Target, a sortase from Eubacteriales: MTSYKGKNDYLSIPSIGLALPVMQQWSYPGLKIAPGRYSGSLYTDDLVIAGHNYARHFSPLTQLTVGTEVLFVDMNDNTWHYAVSDTEVLQPTQIEEMAVKTPENNWDLTLFTCTTTGQARYALRCVRTDE

Starting design, a 63-residue minibinder: SQEELTEDLDEAFKVAAELHGGDHAEVLLTVLEVAADLVEEDGYEAEDVLEAFKEAYKEYLAQ

Modelled complex:
């Protein structure tokens, strides 16, 4: 069991028992270790987090349905509450396009799977619920 | 290749050290989980991963 409480931002999805630290800067090698911030931020409502398609990381995101609770706990111990609002199967080359928030998409947080070779598979769109 | 595998685990130690603030036990546990994923998810031979892990750990300790 890896301890990271109070030392890192972390992502929690209680319904599937997921609790992972979130690196402040993602990288292809770093995805083997933990999900990381791809772009955006909590404060601009466009946070995008990349995670590897491993069973311990983001592979289980495909089990989630609309309405599922997603929690982000920041380093100041504030919990940000989200709910899944949409899911997408991605083309491997769609990462940059997928990460851009536009007037047509209404998400505040996106989690997506990515392999260390840059192949994207799945994105989970979430909206903030604690405002 | 074995060289690539060792390089991957060298990077894993660096990233794990950043995550855990230098807590060596947590760094080791995290990189052991990476090694398990390489065998179980990416299909590497356990013997090759163990050898690469030993080399990467020596490098980590030298820092």
């Amino acid at each position: 069991m890896t301890s990271y409480k109070g030392k890192n931002d972390y992502l929690s999805i209680p319904s599937i028992g997921l609790a992972l630290p979130v690196m402040q800067q993602w990288s292809y090698p770093g995805l083997k270790i933990a999900p990381g911030r791809y772009s955006g931020s909590l404060y601009t409502d466009d946070l995008v987090i990349a995670g590897h398609n491993y069973a311990r990381h983001f592979s289980p995101l495909t089990q989630l349905t609309v309405g599922t609770e997603v929690l982000f706990v920041d380093m100041n111990d504030n919990t940000w509450h989200y709910a899944v609002s949409d899911t997408e199967v991605l083309q491997p080359t769609q990462i940059e396009e997928m990460a851009v928030k536009t007037p047509e998409n209404n998400w505040d947080l996106t989690l997506f799977t990515c392999t260390t070779t840059g192949q994207a598979r799945y994105a989970l769109r979430c909206v903030r619920t604690d405002e | 290749s074995q060289e690539e595998l060792t390089e991957d685990l060298d990077e894993a130690f660096k990233v794990a050290a950043e995550l855990h603030g230098g807590d060596h036990a947590e760094v080791l546990l995290t990189v052991l989980e990476v090694a398990a994923d390489l065998v179980e998810e990416d299909g590497y031979e356990a013997e090759d991963v163990l050898e690469a892990f030993k080399e990467a750990y020596k490098e980590y300790l030298a820092q």

The site comprised helical target residues P29, G30, K32 and I33, together with strand residue P21 and nearby loops. From binder helix 1, A12, V15 and L19 covered a largely nonpolar patch formed by target P21, M23, G30 and I33. Helix 2 presented acidic side chains to target Y54 and R56.

All structures and binding outcomes were computed, and none was measured. Each mutant was made from the running best. Residues belong to the binder unless marked as the target's.

## Mutant 1

Taken on its own, V34→F appeared to favor binding in the prediction. In helix 2, V34 had rested against target K32 and I33. Phenylalanine kept these partners and also reached target Y54, while V15 gained contact with target P29 and T30 with target I33. The larger ring probably spanned a gap that valine left open in this pose. The mutant became the running best.

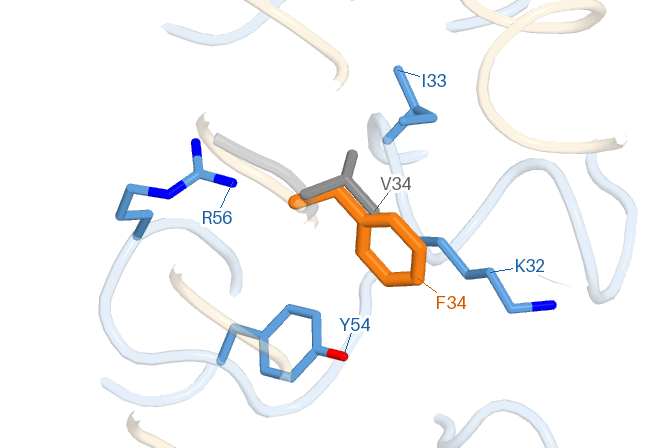
V34→F is shown with the old side chain in gray, the new one in orange, and target K32, I33, Y54 and R56 in blue. Here and below, any dashes link polar atoms that lie close in one sampled model; only those that persist from model to model count as bonds in the text.

## Mutant 2

The computed binding call for D10→S + K54→I was a gain. Neither position 10 in helix 1 nor position 54 in helix 3 touched the target consistently, before or after losing its charge. Elsewhere, D8 stopped packing against target K32, and E33 lost its packing and salt bridge with target R56. The contacts did not explain the gain, and both changes were carried forward without separate credit.

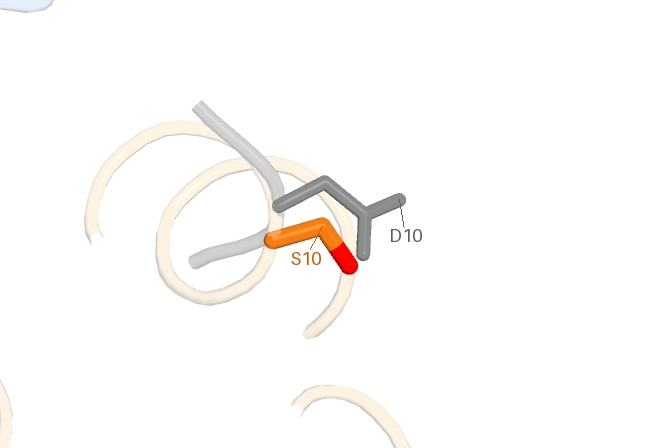
D10→S is shown with no target residue near enough to draw.

## Mutant 3

F34→V + D37→S + L38→Y seemed to diminish predicted affinity sharply. These helix 2 changes removed the ring that reached target Y54 and the carboxylate that paired with target R56, and enlarged a leucine that had only grazed target Y54. The mutant could not be placed reliably on the target, and no single change could be blamed. It was discarded.

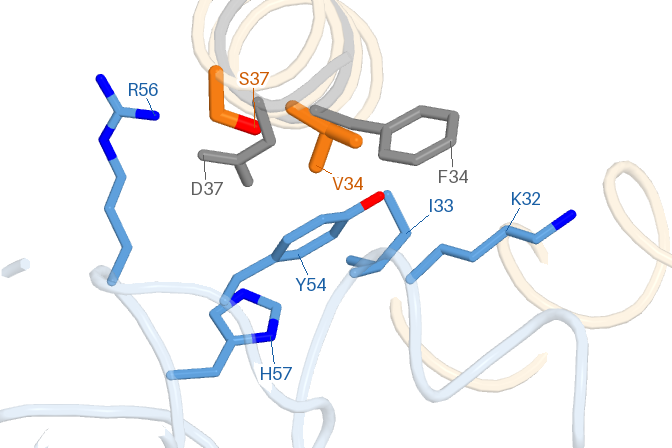
F34→V and D37→S are overlaid on the earlier pose near target K32, I33, Y54 and R56.

## Mutant 4

D37→S + L38→Y was predicted to weaken affinity for the target greatly. Although F34 remained, no dependable binding mode emerged, so keeping the ring did not rescue the other changes. Loss of the salt bridge from D37 to target R56 was a plausible cause, as was the added bulk at position 38. The running best stood.

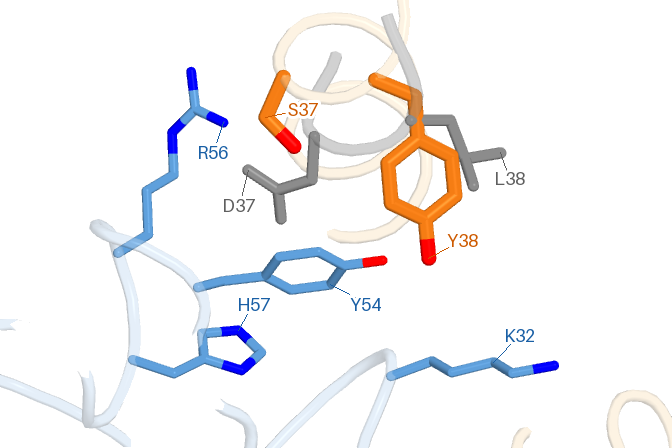
D37→S and L38→Y are overlaid on the earlier pose near target K32, Y54, R56 and H57.

## Mutant 5

Against the running best, L29→S + F34→V + L38→Y lost heavily on modelled affinity. D37 was retained, yet the binder's placement was again uncertain. L29 had made no stable target contact, so serine may have acted by destabilizing helix 2, but its effect could not be separated from those at positions 34 and 38. None of the changes was kept.

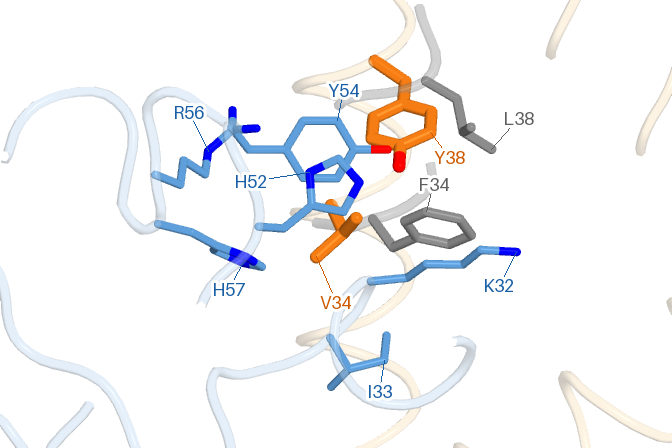
F34→V and L38→Y are overlaid on the earlier pose near target K32, I33, H52 and Y54.

## Mutant 6

By itself, H20→I appeared roughly neutral for predicted binding. H20 in helix 1 had leaned on target Y4, whereas isoleucine found no lasting partner, and A12 and F34 lost contact with target I33. New contacts may have compensated: D8 packed against target K32, E11 formed a salt bridge with that lysine, and E33 met target R56. Histidine was retained.

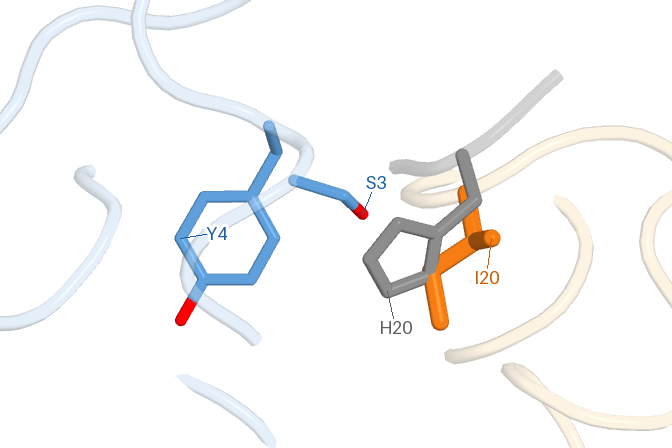
H20→I is shown beside target S3 and Y4.

## Mutant 7

The binding prediction for E11→R + V15→I + H20→F was a large loss. Along helix 1, E11 had contacted target P29, V15 target G30 and I33, and H20 target Y4. The mutant had no well-defined pose and was dropped. Either the charge reversal or the bulkier nonpolar side chains could have disturbed this face of the helix.

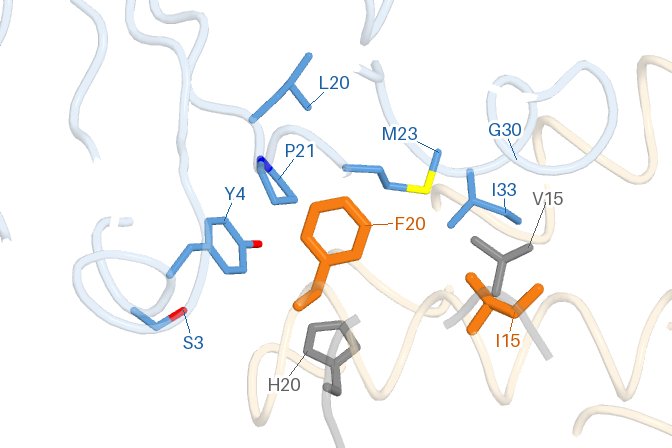
V15→I and H20→F are shown with target Y4, P21, M23, G30 and I33.

## Mutant 8

D37→S + E51→D seemed to reduce computed affinity severely. No reliable complex was obtained, and the pair was rejected. E51 in helix 3 had no consistent target contact, and aspartate preserved its charge. Suspicion therefore fell on the removal of D37, which had engaged target Y54 and R56.

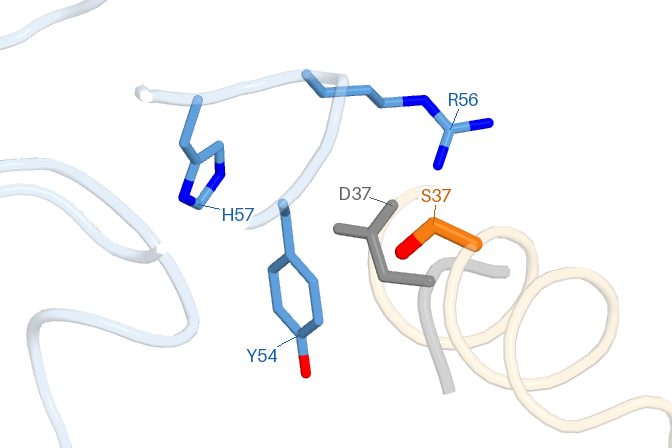
D37→S is overlaid on the earlier pose near target Y54, R56 and H57.

## Mutant 9

D37→S alone was predicted to weaken affinity for the target greatly. This change was enough to leave the binder without a convincing pose, and could account for mutants 3, 4 and 8. Serine is short and uncharged, so it presumably could not replace the salt bridge to target R56 that anchored helix 2 in this arrangement. The running best was unchanged.

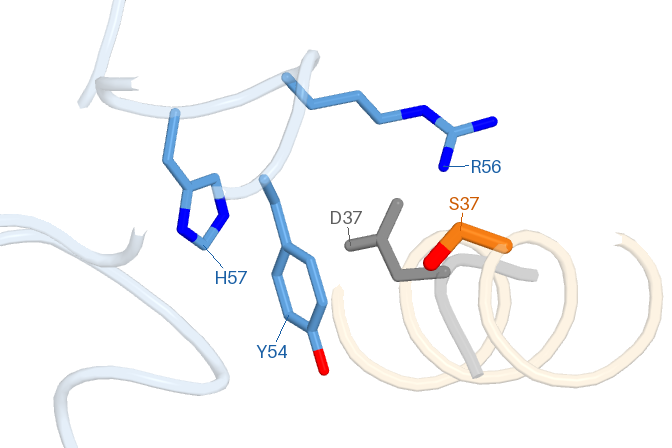
The single change D37→S is overlaid on the earlier pose with target Y54, R56 and H57.

## Mutant 10

Against the running best, H24→D roughly tied on predicted affinity. Neither side chain at this helix 2 position engaged the target steadily, which probably explained why the added negative charge mattered little. The change was not adopted.

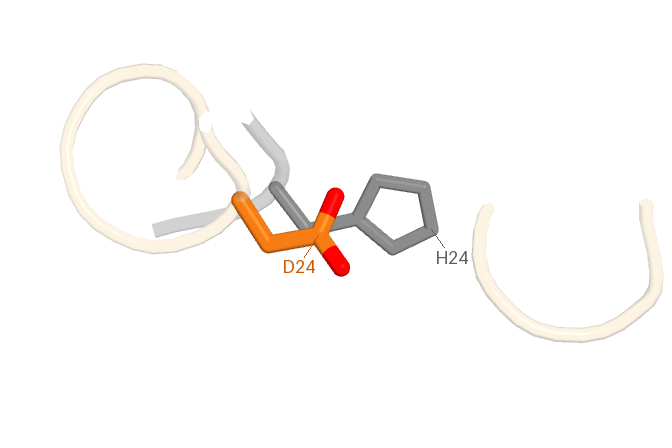
H24→D is shown with no target residue in drawing range.

## Mutant 11

Taken together, L32→R + F34→V + L38→Y appeared to favor modelled binding strongly. The binder shifted on the target. V34 held target K32 and I33 without reaching target Y54, and Y38 lay against target K32, whose long aliphatic stem suits an aromatic ring. In helix 1, E11 gained packing and a hydrogen bond with target S27, and D8 traded its salt bridge with target K32 for contact with target P29. A12 drew away from target I33, and E26 from target S3.

Position 32 of the binder, in helix 2, made no stable target contact as leucine or arginine. Mutant 5 had carried the same changes at 34 and 38, so their value apparently depended on the accompanying change, for reasons the contacts did not reveal. This mutant became the running best.

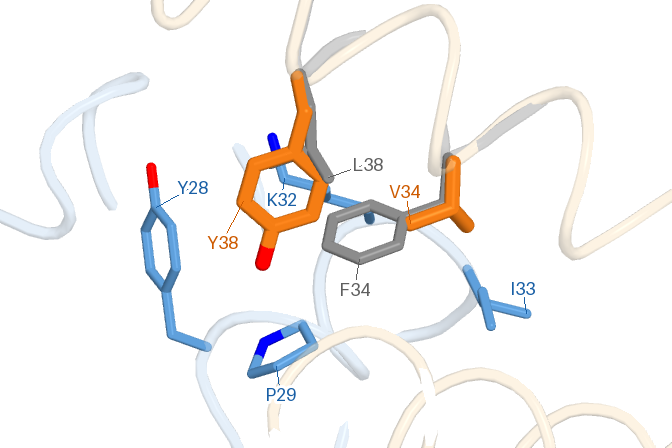
F34→V and L38→Y are shown near target Y28, P29, K32 and I33, with the old binder overlaid on the new pose.

## Mutant 12

The computed call for A12→Y + L19→F + G21→D was a large loss of binding. L19 in helix 1 had nestled against target Y4 and P21, with its backbone hydrogen-bonded to target N8 and the backbone of target G6. A12 had only brushed target P29 and I33, as had loop residue G21 with target K5 and G6. Larger side chains may have crowded this close approach, but the mutant gave no trustworthy pose to inspect. It was discarded.

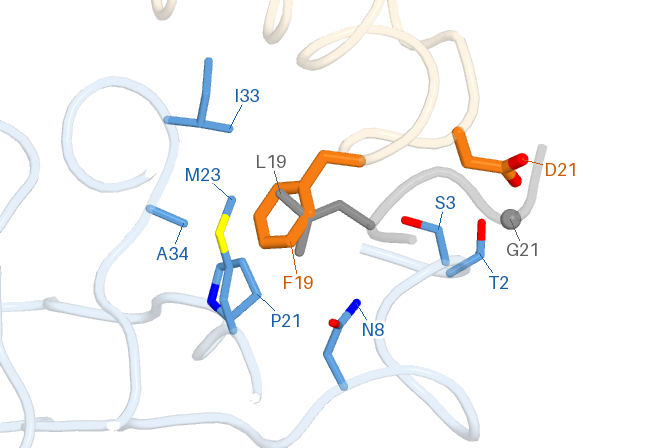
L19→F and G21→D are shown with target S3, N8, P21, M23 and I33.

## Mutant 13

D37→S, made in the new background, seemed to enhance predicted affinity. Since the shift, D37 had formed a salt bridge with target K32 and a hydrogen bond with target Y54. Serine still packed against that lysine and hydrogen-bonded to it. E41, a helical turn away, gained a salt bridge with target K32, plus packing and a hydrogen bond with target Y54.

The smaller residue probably let E41 take over the acidic role. The contrast with mutant 9 suggested that the need for aspartate had been specific to the earlier pose. S37 was carried forward.

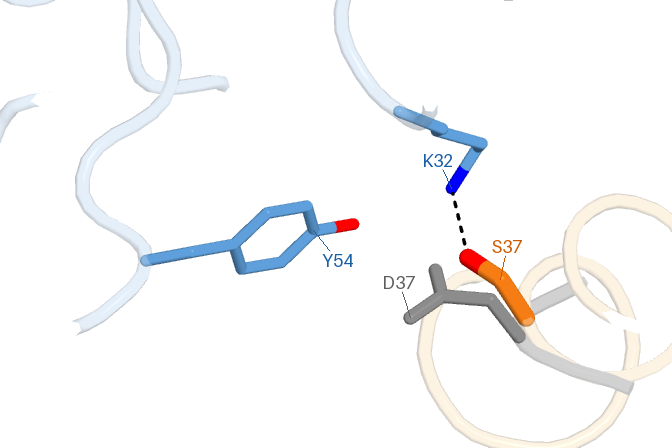
D37→S is shown with target K32 and Y54.

## Mutant 14

V15→L was predicted to leave affinity for the target about as it was. Valine in helix 1 had touched target M23, G30 and I33. Leucine kept only the methionine, and E11 no longer packed against target S27. The patch apparently tolerated another aliphatic residue despite the reduced contact. Valine was retained.

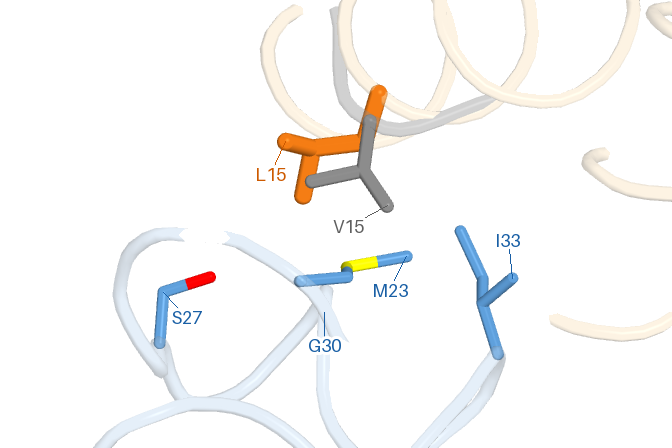
V15→L is shown with target M23, S27, G30 and I33.

## Mutant 15

Against the running best, A16→R lost by a wide margin on computed affinity. A16 in helix 1 had made only glancing contact with target I33, and the arginine mutant could not be positioned with confidence. A long, charged side chain probably found neither room nor a suitable partner beside this nonpolar residue. Alanine was kept.

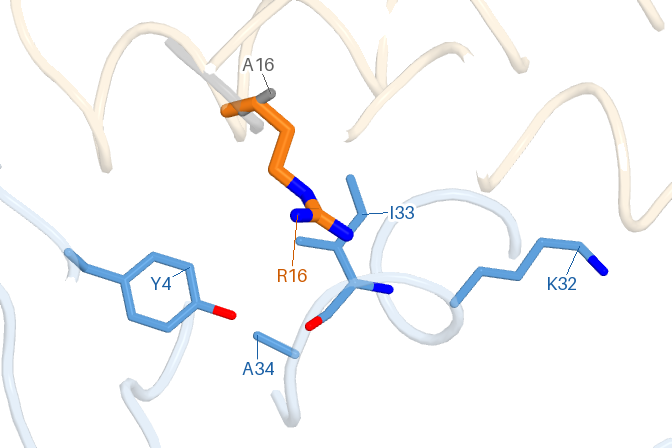
A16→R is overlaid on the earlier pose near target Y4, K32, I33 and A34.

## Mutant 16

As a pair, D8→H + D42→S appeared to disfavor predicted binding. In helix 1, histidine preserved the contact of D8 with target P29. In helix 2, serine gave up the salt bridge from D42 to target K32, along with its packing and hydrogen bond to target Y28. Y38 also lost contact with target Y28. Position 42 was thus the likelier cause, although it was not tested alone. Neither change was kept.

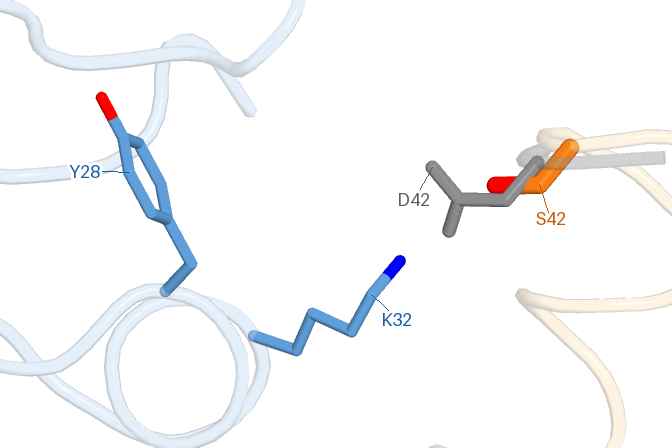
D42→S is shown with target Y28 and K32.

## Mutant 17

The modelled binding call for E11→H was a large loss. E11 in helix 1 had hydrogen-bonded to target S27 and lain against target S27 and P29. Histidine held no persistent contact, and V15 lost touch with target G30. The shorter, stiffer side chain probably could not reproduce the reach and hydrogen-bond geometry of glutamate. The change was rejected.

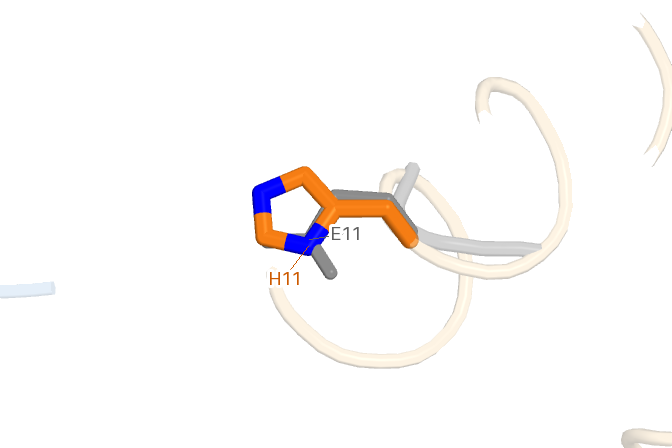
E11→H is shown with the old binder overlaid on the new pose and no target residue near enough to draw.

## Overall best design

Mutant 13 was the best design overall: SQEELTEDLSEAFKVAAELHGGDHAEVLLTVREVAASYVEEDGYEAEDVLEAFIEAYKEYLAQ

It carried D10→S + L32→R + D37→S + L38→Y + K54→I, with position 34 back at valine. Its predicted binding was far better than that of the starting design, and its interface was modelled with confidence.

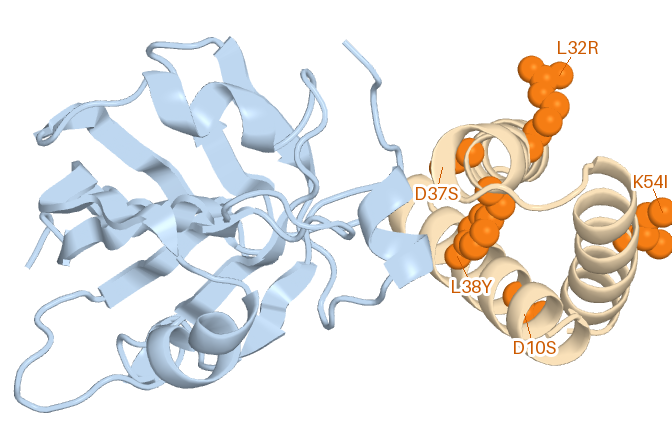
The final complex is shown with the target in pale blue, the binder in pale orange, and side chains that differ from the start as orange spheres.

On helix 1, the predictions favored a compact nonpolar face: valine or leucine at 15 against target M23, and a small residue at 16 beside target I33. Glutamate at 11, hydrogen-bonded to target S27, was strongly preferred to histidine. L19 packed against target Y4 and P21 and bonded to the nearby target loop through its backbone, although it was never varied alone.

On helix 2, the favored design covered target I33 with T30 and V34 and surrounded target K32 with a small polar residue at 37, an aromatic ring at 38 and carboxylates at 41 and 42. Those acids also hydrogen-bonded to target Y54 and Y28, respectively. This arrangement arose with R32 present, despite its lack of a steady target contact.

The predictions argued against a long, charged residue at 16, combined enlargement of 12, 19 and 21, and probably removal of the acid at 42. Preferences at 34 and 37 depended on the pose. Phenylalanine and aspartate were favored while residue 37 faced target R56, whereas the best design used valine and serine, with residue 37 facing target K32.